Substitutions in a minibinder against ribonuclease P protein

The target is the ribonuclease P protein component from Mangrovibacterium.

Target sequence: MGEFCLSKSDRLHSKKLIGELFEQGESFFVFPLKVVFLKASFDDGKAVKAAFSVSKRNFKRAVKRNYLKRLMREAYRLNRPALSSFLDERGEQLSVMFIYAAKELRDYQTVEKGMLKALDKLKLMLGDPE

Starting binder sequence: EEEDDEYVRMIERNHRLMRSTIAKVYRLAASSSAGWSDDIVNNIIAAAFRLFLGDLDDDDDDDEEAERLLAYVLSQ

Predicted starting complex, target first:
């Protein structure tokens, strides 16, 4: 149960870390997601802290934004252990943000397929030394 | 998977605006003439995020001082 839990400490809340993420982070797109990520240091031993965002400009109703955020969080929650283990084995920690980047609402299956590909691509991009 | 190309380009543009805005905030904060505390800087970053990308959190409140400071940053 713990490995699939998405607790408060697994969420990226720090305004400072979000600023660094957008100043310094790398990004890529995997439909329906834009992913921004940056190696980080956390005091609590977590491998990854994740945030989830939906544009207010394109989804003006809060109910739609909350629905999409819930889909992204659930897809991440169920599939994050492989990324966490990858980072733990390397002694690395990661800040990541998942941004919904499709014009229309998509279903869970579509979001989960994108999330799986995004998590695999994160491992590929992190695996190569600079 | 081309159906959202215009929308994806808008998301990419807003991401670039967010990045450039954050760089300006850090540059102005470092100049010492601004006198911005770390808390003020972080609040400007949150305001920029709300403007360009969306909610950070369900609990985020509007911050009129941060929005005024963000407007100043954007004018630079």
């Amino acid at each position: 149960m713990g490995e699939f839990c998405l607790s408060k400490s697994d969420r990226l809340h720090s305004k400072k870390l979000i600023g660094e993420l957008f100043e310094q982070g790398e990004s890529f797109f995997v439909f329906p997601l834009k992913v921004v990520f940056l190696k980080a240091s956390f005091d609590d031993g977590k491998a990854v802290k994740a945030a989830f965002s939906v544009s207010k400009r394109n989804f003006k109703r809060a109910v739609k934004r909350n629905y999409l955020k819930r889909l992204m969080r659930e897809a991440y929650r169920l599939n994050r252990p492989a990324l966490s283990s990858f980072l733990d084995e390397r002694g690395e920690q990661l800040s990541v943000m998942f941004i919904y980047a499709a014009k229309e609402l998509r279903d869970y299956q579509t979001v989960e397929k994108g999330m799986l590909k995004a998590l695999d691509k994160l491992k590929l991009m992190l695996g190569d030394p600079e | 998977e081309e159906e959202d190309d215009e929308y994806v380009r808008m998301i990419e543009r807003n991401h670039r605006l967010m990045r450039s805005t954050i760089a300006k905030v850090y540059r102005l904060a470092a100049s010492s003439s601004a006198g911005w505390s770390d808390d003020i800087v972080n609040n400007i970053i949150a305001a920029a995020f709300r403007l360009f990308l969306g909610d950070l959190d369900d609990d985020d409140d509007d911050d009129e001082e941060a929005e005024r400071l963000l407007a100043y940053v954007l004018s630079q």

Nothing here was measured: all structures and effects on binding are a model's predictions.

1. Binder Leu53, in helix 2, rests on target Phe22 and makes a backbone hydrogen bond to target Ser53. Against the reference (the best design so far, here the starting one), does L53F send predicted binding up, down or flat? Flat. The ring keeps Phe22 and reaches target Ile99, but the hydrogen bond goes, as does a salt bridge from binder Asp55 to target Lys56. Gains and losses may cancel, and the reference stays.

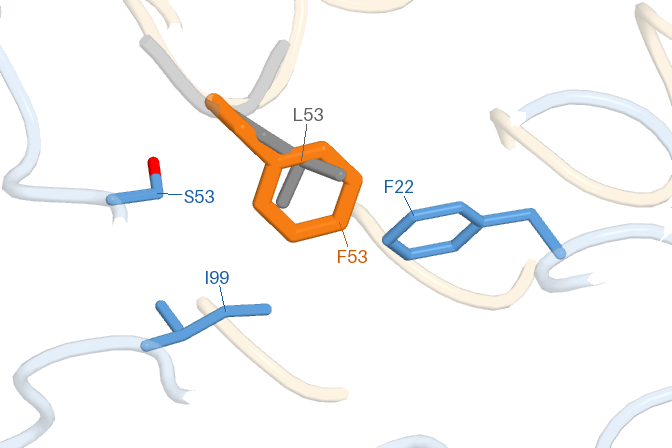
L53F near target Phe22, Ser53 and Ile99, with the old side chain gray, the new one orange and target residues blue. Throughout, dashed lines are the polar contacts of just the one model drawn; only those that persist from model to model count as bonds in the text.

2. Binder Ile22, in helix 1, lies against target Gly19 and Glu23. Does I22V reduce predicted binding? No, it increases it, and this becomes the reference. Valine keeps only Gly19, while binder Asn14 gains a hydrogen bond to target Arg57 and binder Asp55 loses its salt bridge to target Lys56. A smaller side chain may let the two helices settle together more comfortably.

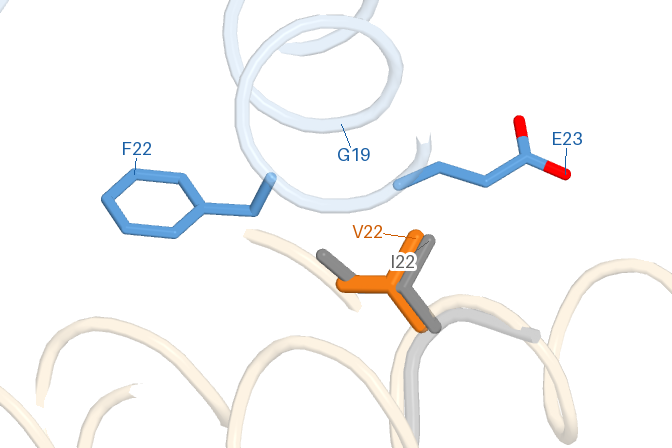
I22V near target Gly19, Phe22 and Glu23.

3. Binder Tyr26, in helix 1, covers target Gly19 and Glu23 and hydrogen-bonds to the backbone of target Glu20. Does Y26R cost us anything? Yes, the model predicts weaker binding, so the reference stays. Arginine forms a salt bridge with Glu23 but gives up Gly19 and Glu20. An exposed charge pair is probably a poor trade for a ring lying against the helix.

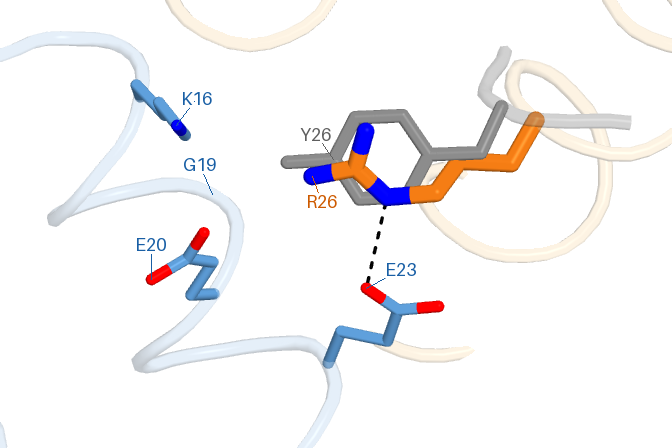
Y26R near target Lys16, Gly19, Glu20 and Glu23.

4. Binder Glu12, in helix 1, sits against target Lys34. What is the expected outcome of E12K? Binding is likely much impaired, and the substitution is dropped. The new lysine hardly meets Lys34, plausibly because like charges repel. Hydrogen bonds from binder Asp4 and Asn14 to the target also disappear, suggesting a wider disturbance.

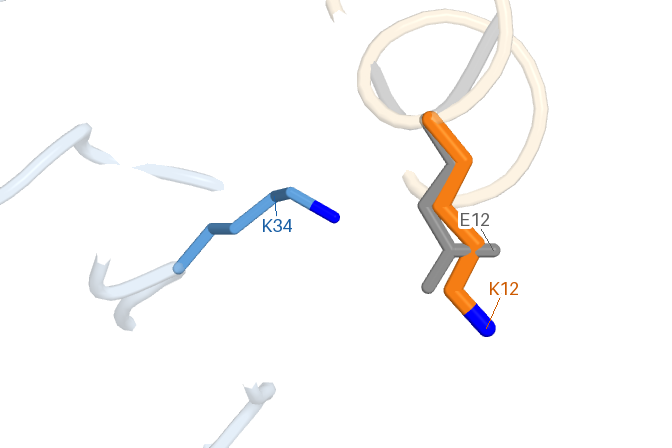
E12K near target Lys34.

5. Binder Glu3, in the N-terminal loop, lies close to the like charge of target Glu104. Could you tell me whether E3F improves affinity? Yes, predicted affinity improves, and this is the new reference. The ring settles on target Phe29, Val30, Phe31, Pro32 and Ala101, and binder Glu12 now meets Phe29 too. Covering this hydrophobic patch and removing a repulsion apparently outweigh the loss of binder Asp4's hydrogen bond to target Lys103 and salt bridge to target Arg106.

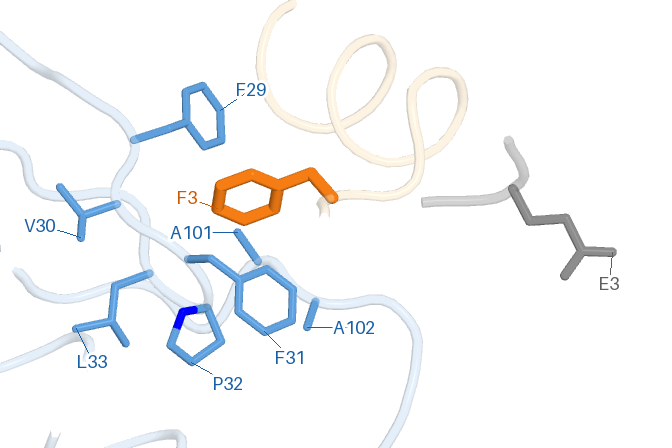
E3F near target Phe29, Val30, Phe31, Pro32 and Ala101, with the old binder laid onto the new pose.

6. Binder Asp58, in the loop after helix 2, forms a salt bridge with target Lys69. Does D58G send predicted binding up, down or flat? Flat, so the reference stays. Glycine makes no lasting contact, but binder Asp59 picks up a salt bridge with target Lys15. This acidic loop seems able to exchange one charge pair for another.

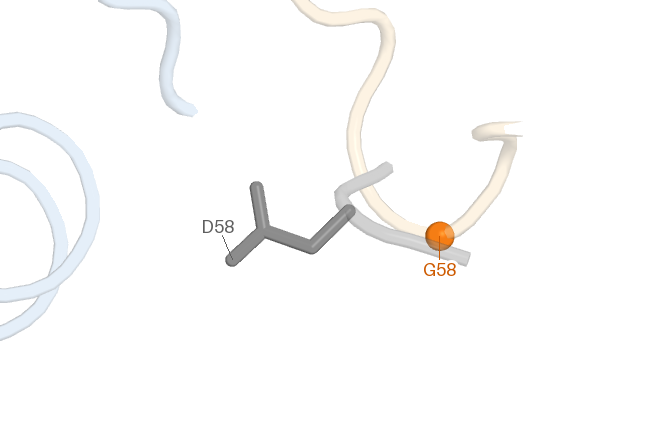
D58G, with the old binder laid onto the new pose and no target residue close enough to draw.

7. Binder Asn42, in helix 2, leans on target Lys15 and Lys16. Does N42D reduce predicted binding? No, binding holds, and the reference is unchanged. Aspartate has nearly the same shape and touches both lysines. Its negative charge brings no clear benefit, perhaps because water screens this site.

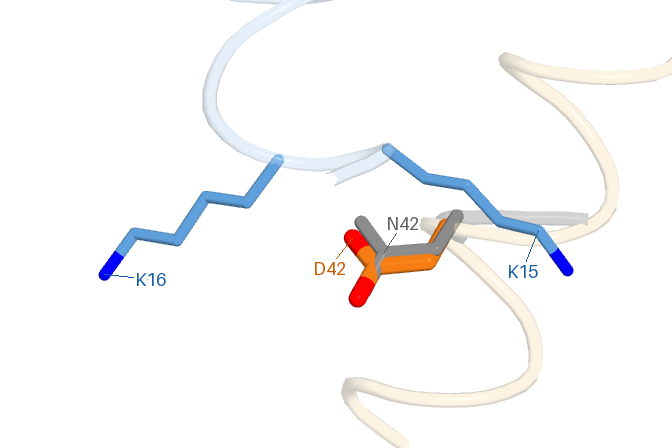
N42D near target Lys15 and Lys16.

8. Binder Tyr7, in helix 1, contacts target Asn58, Ala101, Ala102 and Lys103. Does Y7L cost us anything? No cost is predicted, nor any gain, so the reference stays. Leucine keeps Ala102 and Lys103, which suggests that the ring's extra reach adds little.

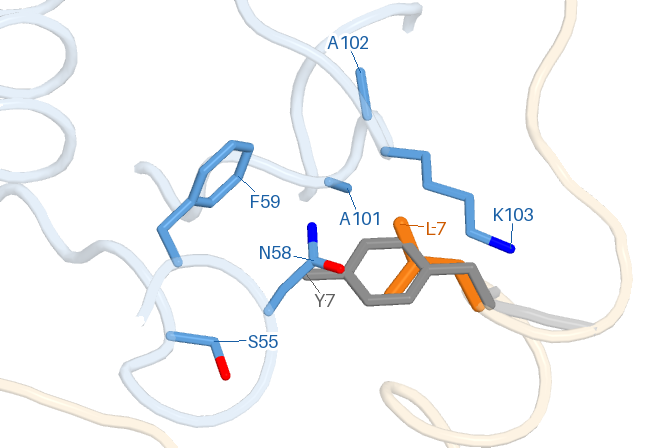
Y7L near target Asn58, Ala101, Ala102 and Lys103.

9. Binder Phe3 covers target Phe29 through Pro32 and Ala101, while binder Gly54, just after helix 2, grazes target Ser53, Val54 and Lys56. What is the expected outcome of F3Q+G54K? Binding is likely much impaired, and the pair is dropped. Gln3 only brushes target Lys103, and Lys54 makes little contact, although binder Glu12 gains a salt bridge with target Lys34. Uncovering the hydrophobic patch would fit step 5, but a lysine in place of a flexible glycine may also hurt, and the effects cannot be separated.

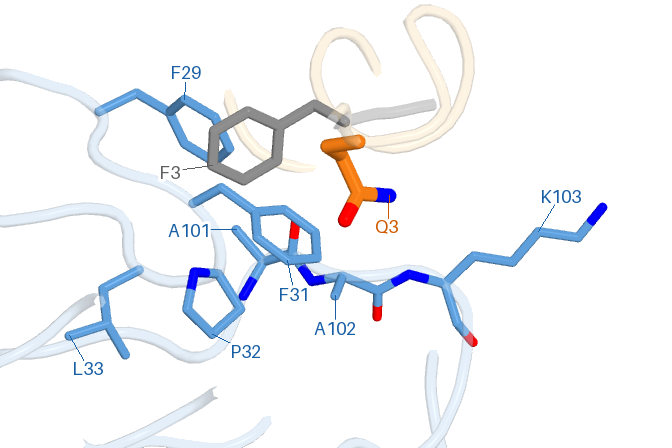
F3Q near target Phe29, Phe31, Pro32, Ala101 and Lys103.

10. Binder Tyr72, in helix 3, has no lasting contact with the target. Could you tell me whether Y72F improves affinity? No, predicted affinity is steady, and we keep the reference. Phenylalanine also stays clear of the target, so the missing hydroxyl probably matters little. New contacts from binder Asp57 and Asp58 bring no evident benefit.

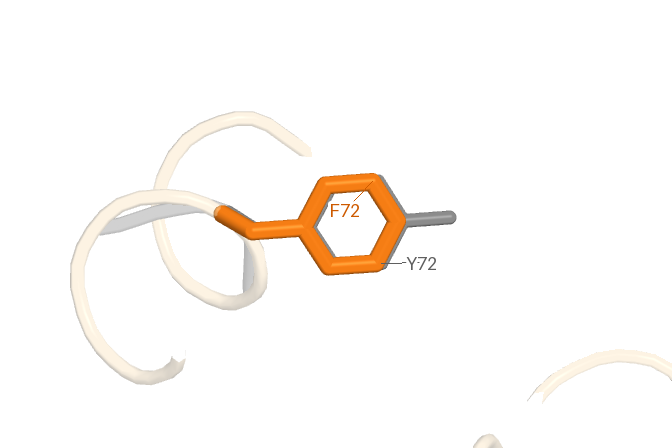
Y72F, with no target residue close enough to draw.

11. Binder Glu2, in the N-terminal loop, only grazes target Phe31. Does E2V send predicted binding up, down or flat? Flat, leaving the reference in place. Valine makes the same glancing contact, and the distant binder residues Leu56 and Asp57 gain contacts to no clear effect. A hydrophobic side chain presumably helps only if it can cover the patch, not merely lie near it.

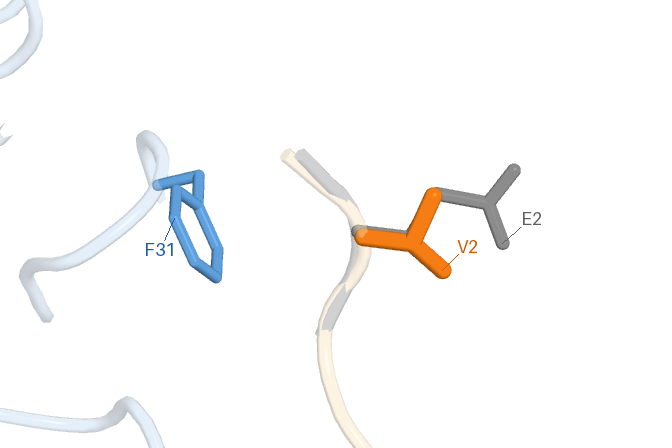
E2V near target Phe31.

12. Binder Asn42 still leans on target Lys15 and Lys16. Does N42K reduce predicted binding? Yes, it does, and the substitution is dropped. Lysine keeps Lys15 but loses Lys16, and new backbone hydrogen bonds from binder Asp55 do not compensate. Since aspartate is tolerated in step 7, the likely problem is a long, positive side chain facing other lysines.

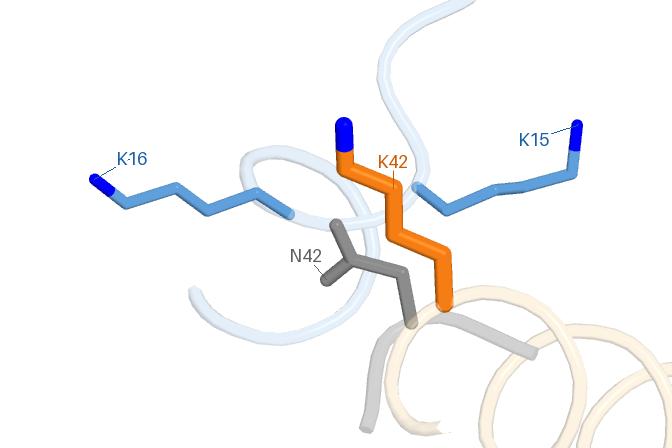
N42K near target Lys15 and Lys16.

13. Binder Arg19, in helix 1, touches target Phe22 and Glu23 and hydrogen-bonds to the backbone of target Glu23 and Gly25. Binder Phe49, in helix 2, presses on target Phe22 and Met97. Does R19Y+F49V cost us anything? Yes, a large loss of binding is predicted, so the reference stays. Tyr19 keeps Phe22 and the Gly25 bond but loses Glu23, while Val49 merely skims target Ile18. A gap in the hydrophobic core is a plausible cause, though either substitution could contribute.

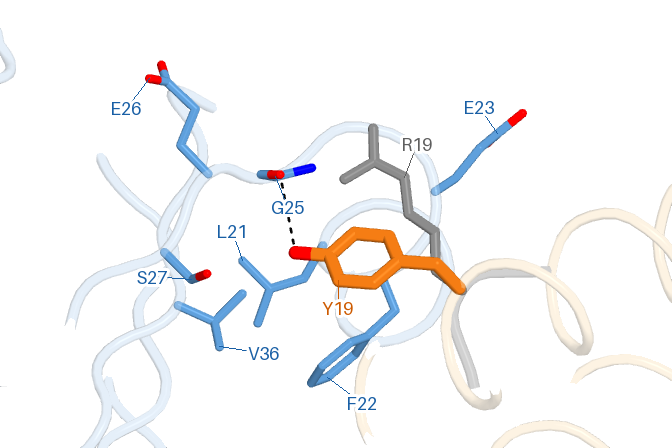
R19Y near target Phe22, Glu23 and Gly25.

14. Binder Tyr7 again lies against target Asn58 and Ala101 through Lys103. What is the expected outcome of Y7F? Binding is likely comparable to the reference, which we keep. Phenylalanine preserves all these contacts. Together with step 8, this suggests that neither the hydroxyl nor the ring is essential.

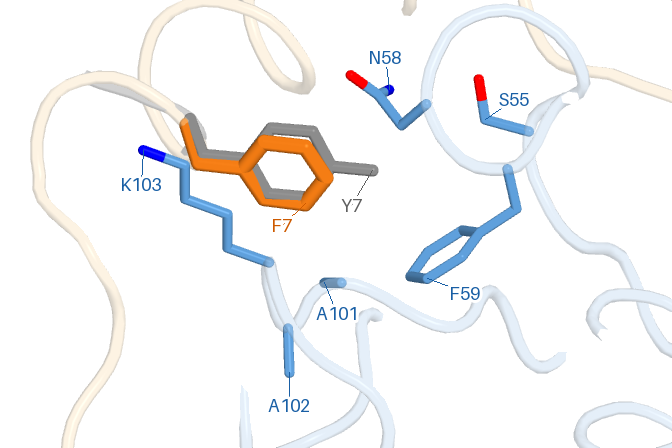
Y7F near target Asn58, Ala101, Ala102 and Lys103.

15. Binder Ala23, in helix 1, grazes target Glu23, and binder Leu53 rests on target Phe22. Could you tell me whether A23V+L53F improves affinity? Yes, predicted affinity improves, and the pair enters the reference. Val23 still makes only light contact, while Phe53 spans Phe22 and target Ile99. The added hydrophobic packing may help, but L53F alone is neutral in step 1, on an earlier design. The gain could therefore come from Val23, the combination or the changed background.

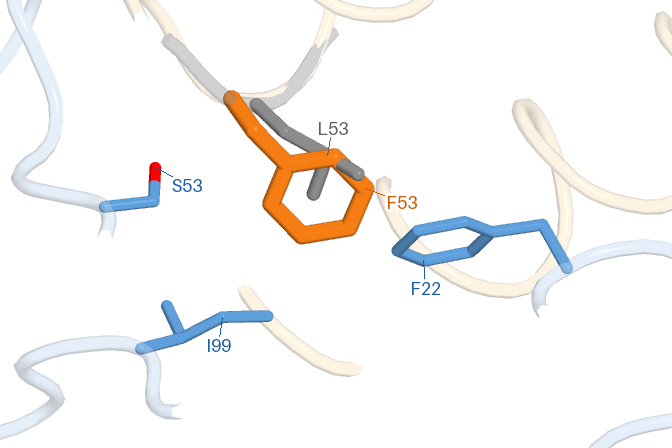
L53F near target Phe22, Ser53 and Ile99.

16. Binder Met10, in helix 1, has no lasting target contact. Binder Leu56, in the loop after helix 2, touches target Ile18 and makes a backbone hydrogen bond to target Lys69. Does M10Q+L56A send predicted binding up, down or flat? Flat, so the reference stays. Gln10 remains free, and Ala56 loses Ile18 but keeps the hydrogen bond, which needs no particular side chain. Binder Tyr26 also slips off target Gly19. These losses appear tolerable in this combination.

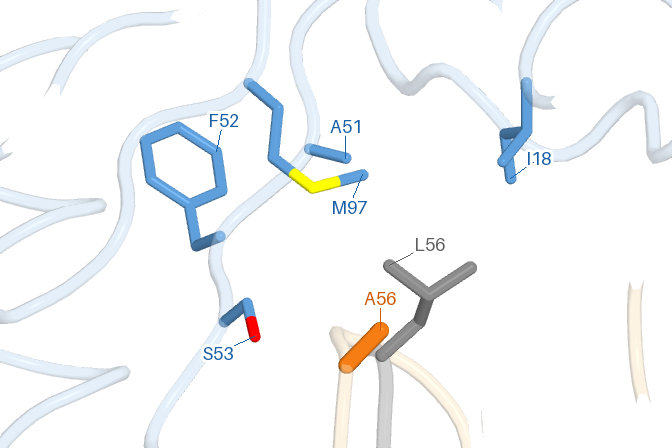
L56A near target Ile18, Phe52 and Met97.

17. Binder Tyr7 contacts target Asn58 and Ala101 through Lys103, while binder Met10 makes no lasting contact. Does Y7L+M10Q reduce predicted binding? No, binding holds, and the reference is unchanged. Leu7 loses Asn58, but Gln10 forms a hydrogen bond to it. Since Y7L alone is also neutral in step 8, that bond probably adds little.

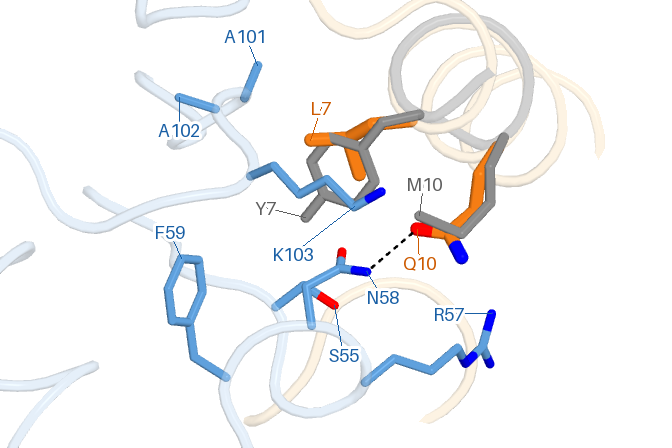
Y7L+M10Q near target Asn58, Ala101, Ala102 and Lys103.

The best design is the one from step 15, carrying E3F+I22V+A23V+L53F. It is predicted to bind far better than the starting binder, and its modelled interface is confident.

Final binder sequence: EEFDDEYVRMIERNHRLMRSTVVKVYRLAASSSAGWSDDIVNNIIAAAFRLFFGDLDDDDDDDEEAERLLAYVLSQ

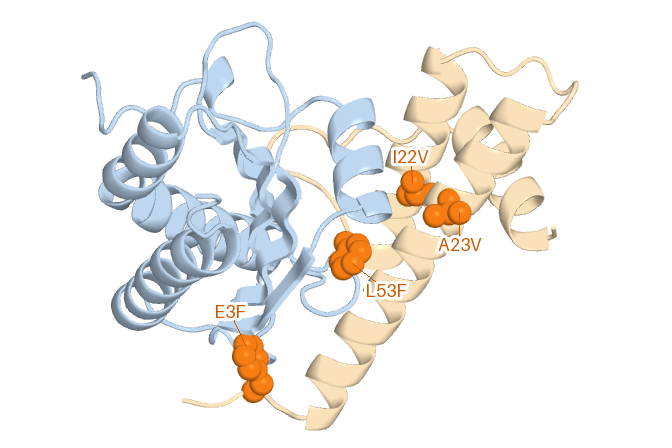
The final complex, with the target pale blue, the binder pale orange and side chains that differ from the start as orange spheres.

The predictions favor a binder that covers two hydrophobic areas of this target. One runs from target Phe29 to Pro32 and includes Ala101. It suits an aromatic ring at binder position 3, with binder Val8, Ile11 and Glu12 also against Phe29. The other centers on target Phe22, with Met97 and Ile99 nearby. Binder Phe49 and Phe53 cover it, helped by His15, Met18 and Arg19, although the separate contributions are unresolved.

Along the target helix bearing Gly19 and Glu23, the predictions favor valine over isoleucine at binder position 22 and tyrosine over arginine at 26. Valine at 23 is supported only alongside Phe53. Binder position 7 accepts tyrosine, phenylalanine or leucine, position 42 accepts asparagine or aspartate, and the substitutions at 2, 10, 56, 58 and 72 make little difference.

The predictions argue against lysine at binder positions 12 and 42, where it faces target lysines. They also disfavor F3Q+G54K and R19Y+F49V, each of which removes a well-packed ring. An extra salt bridge or hydrogen bond is not, by itself, a reliable sign of better predicted binding.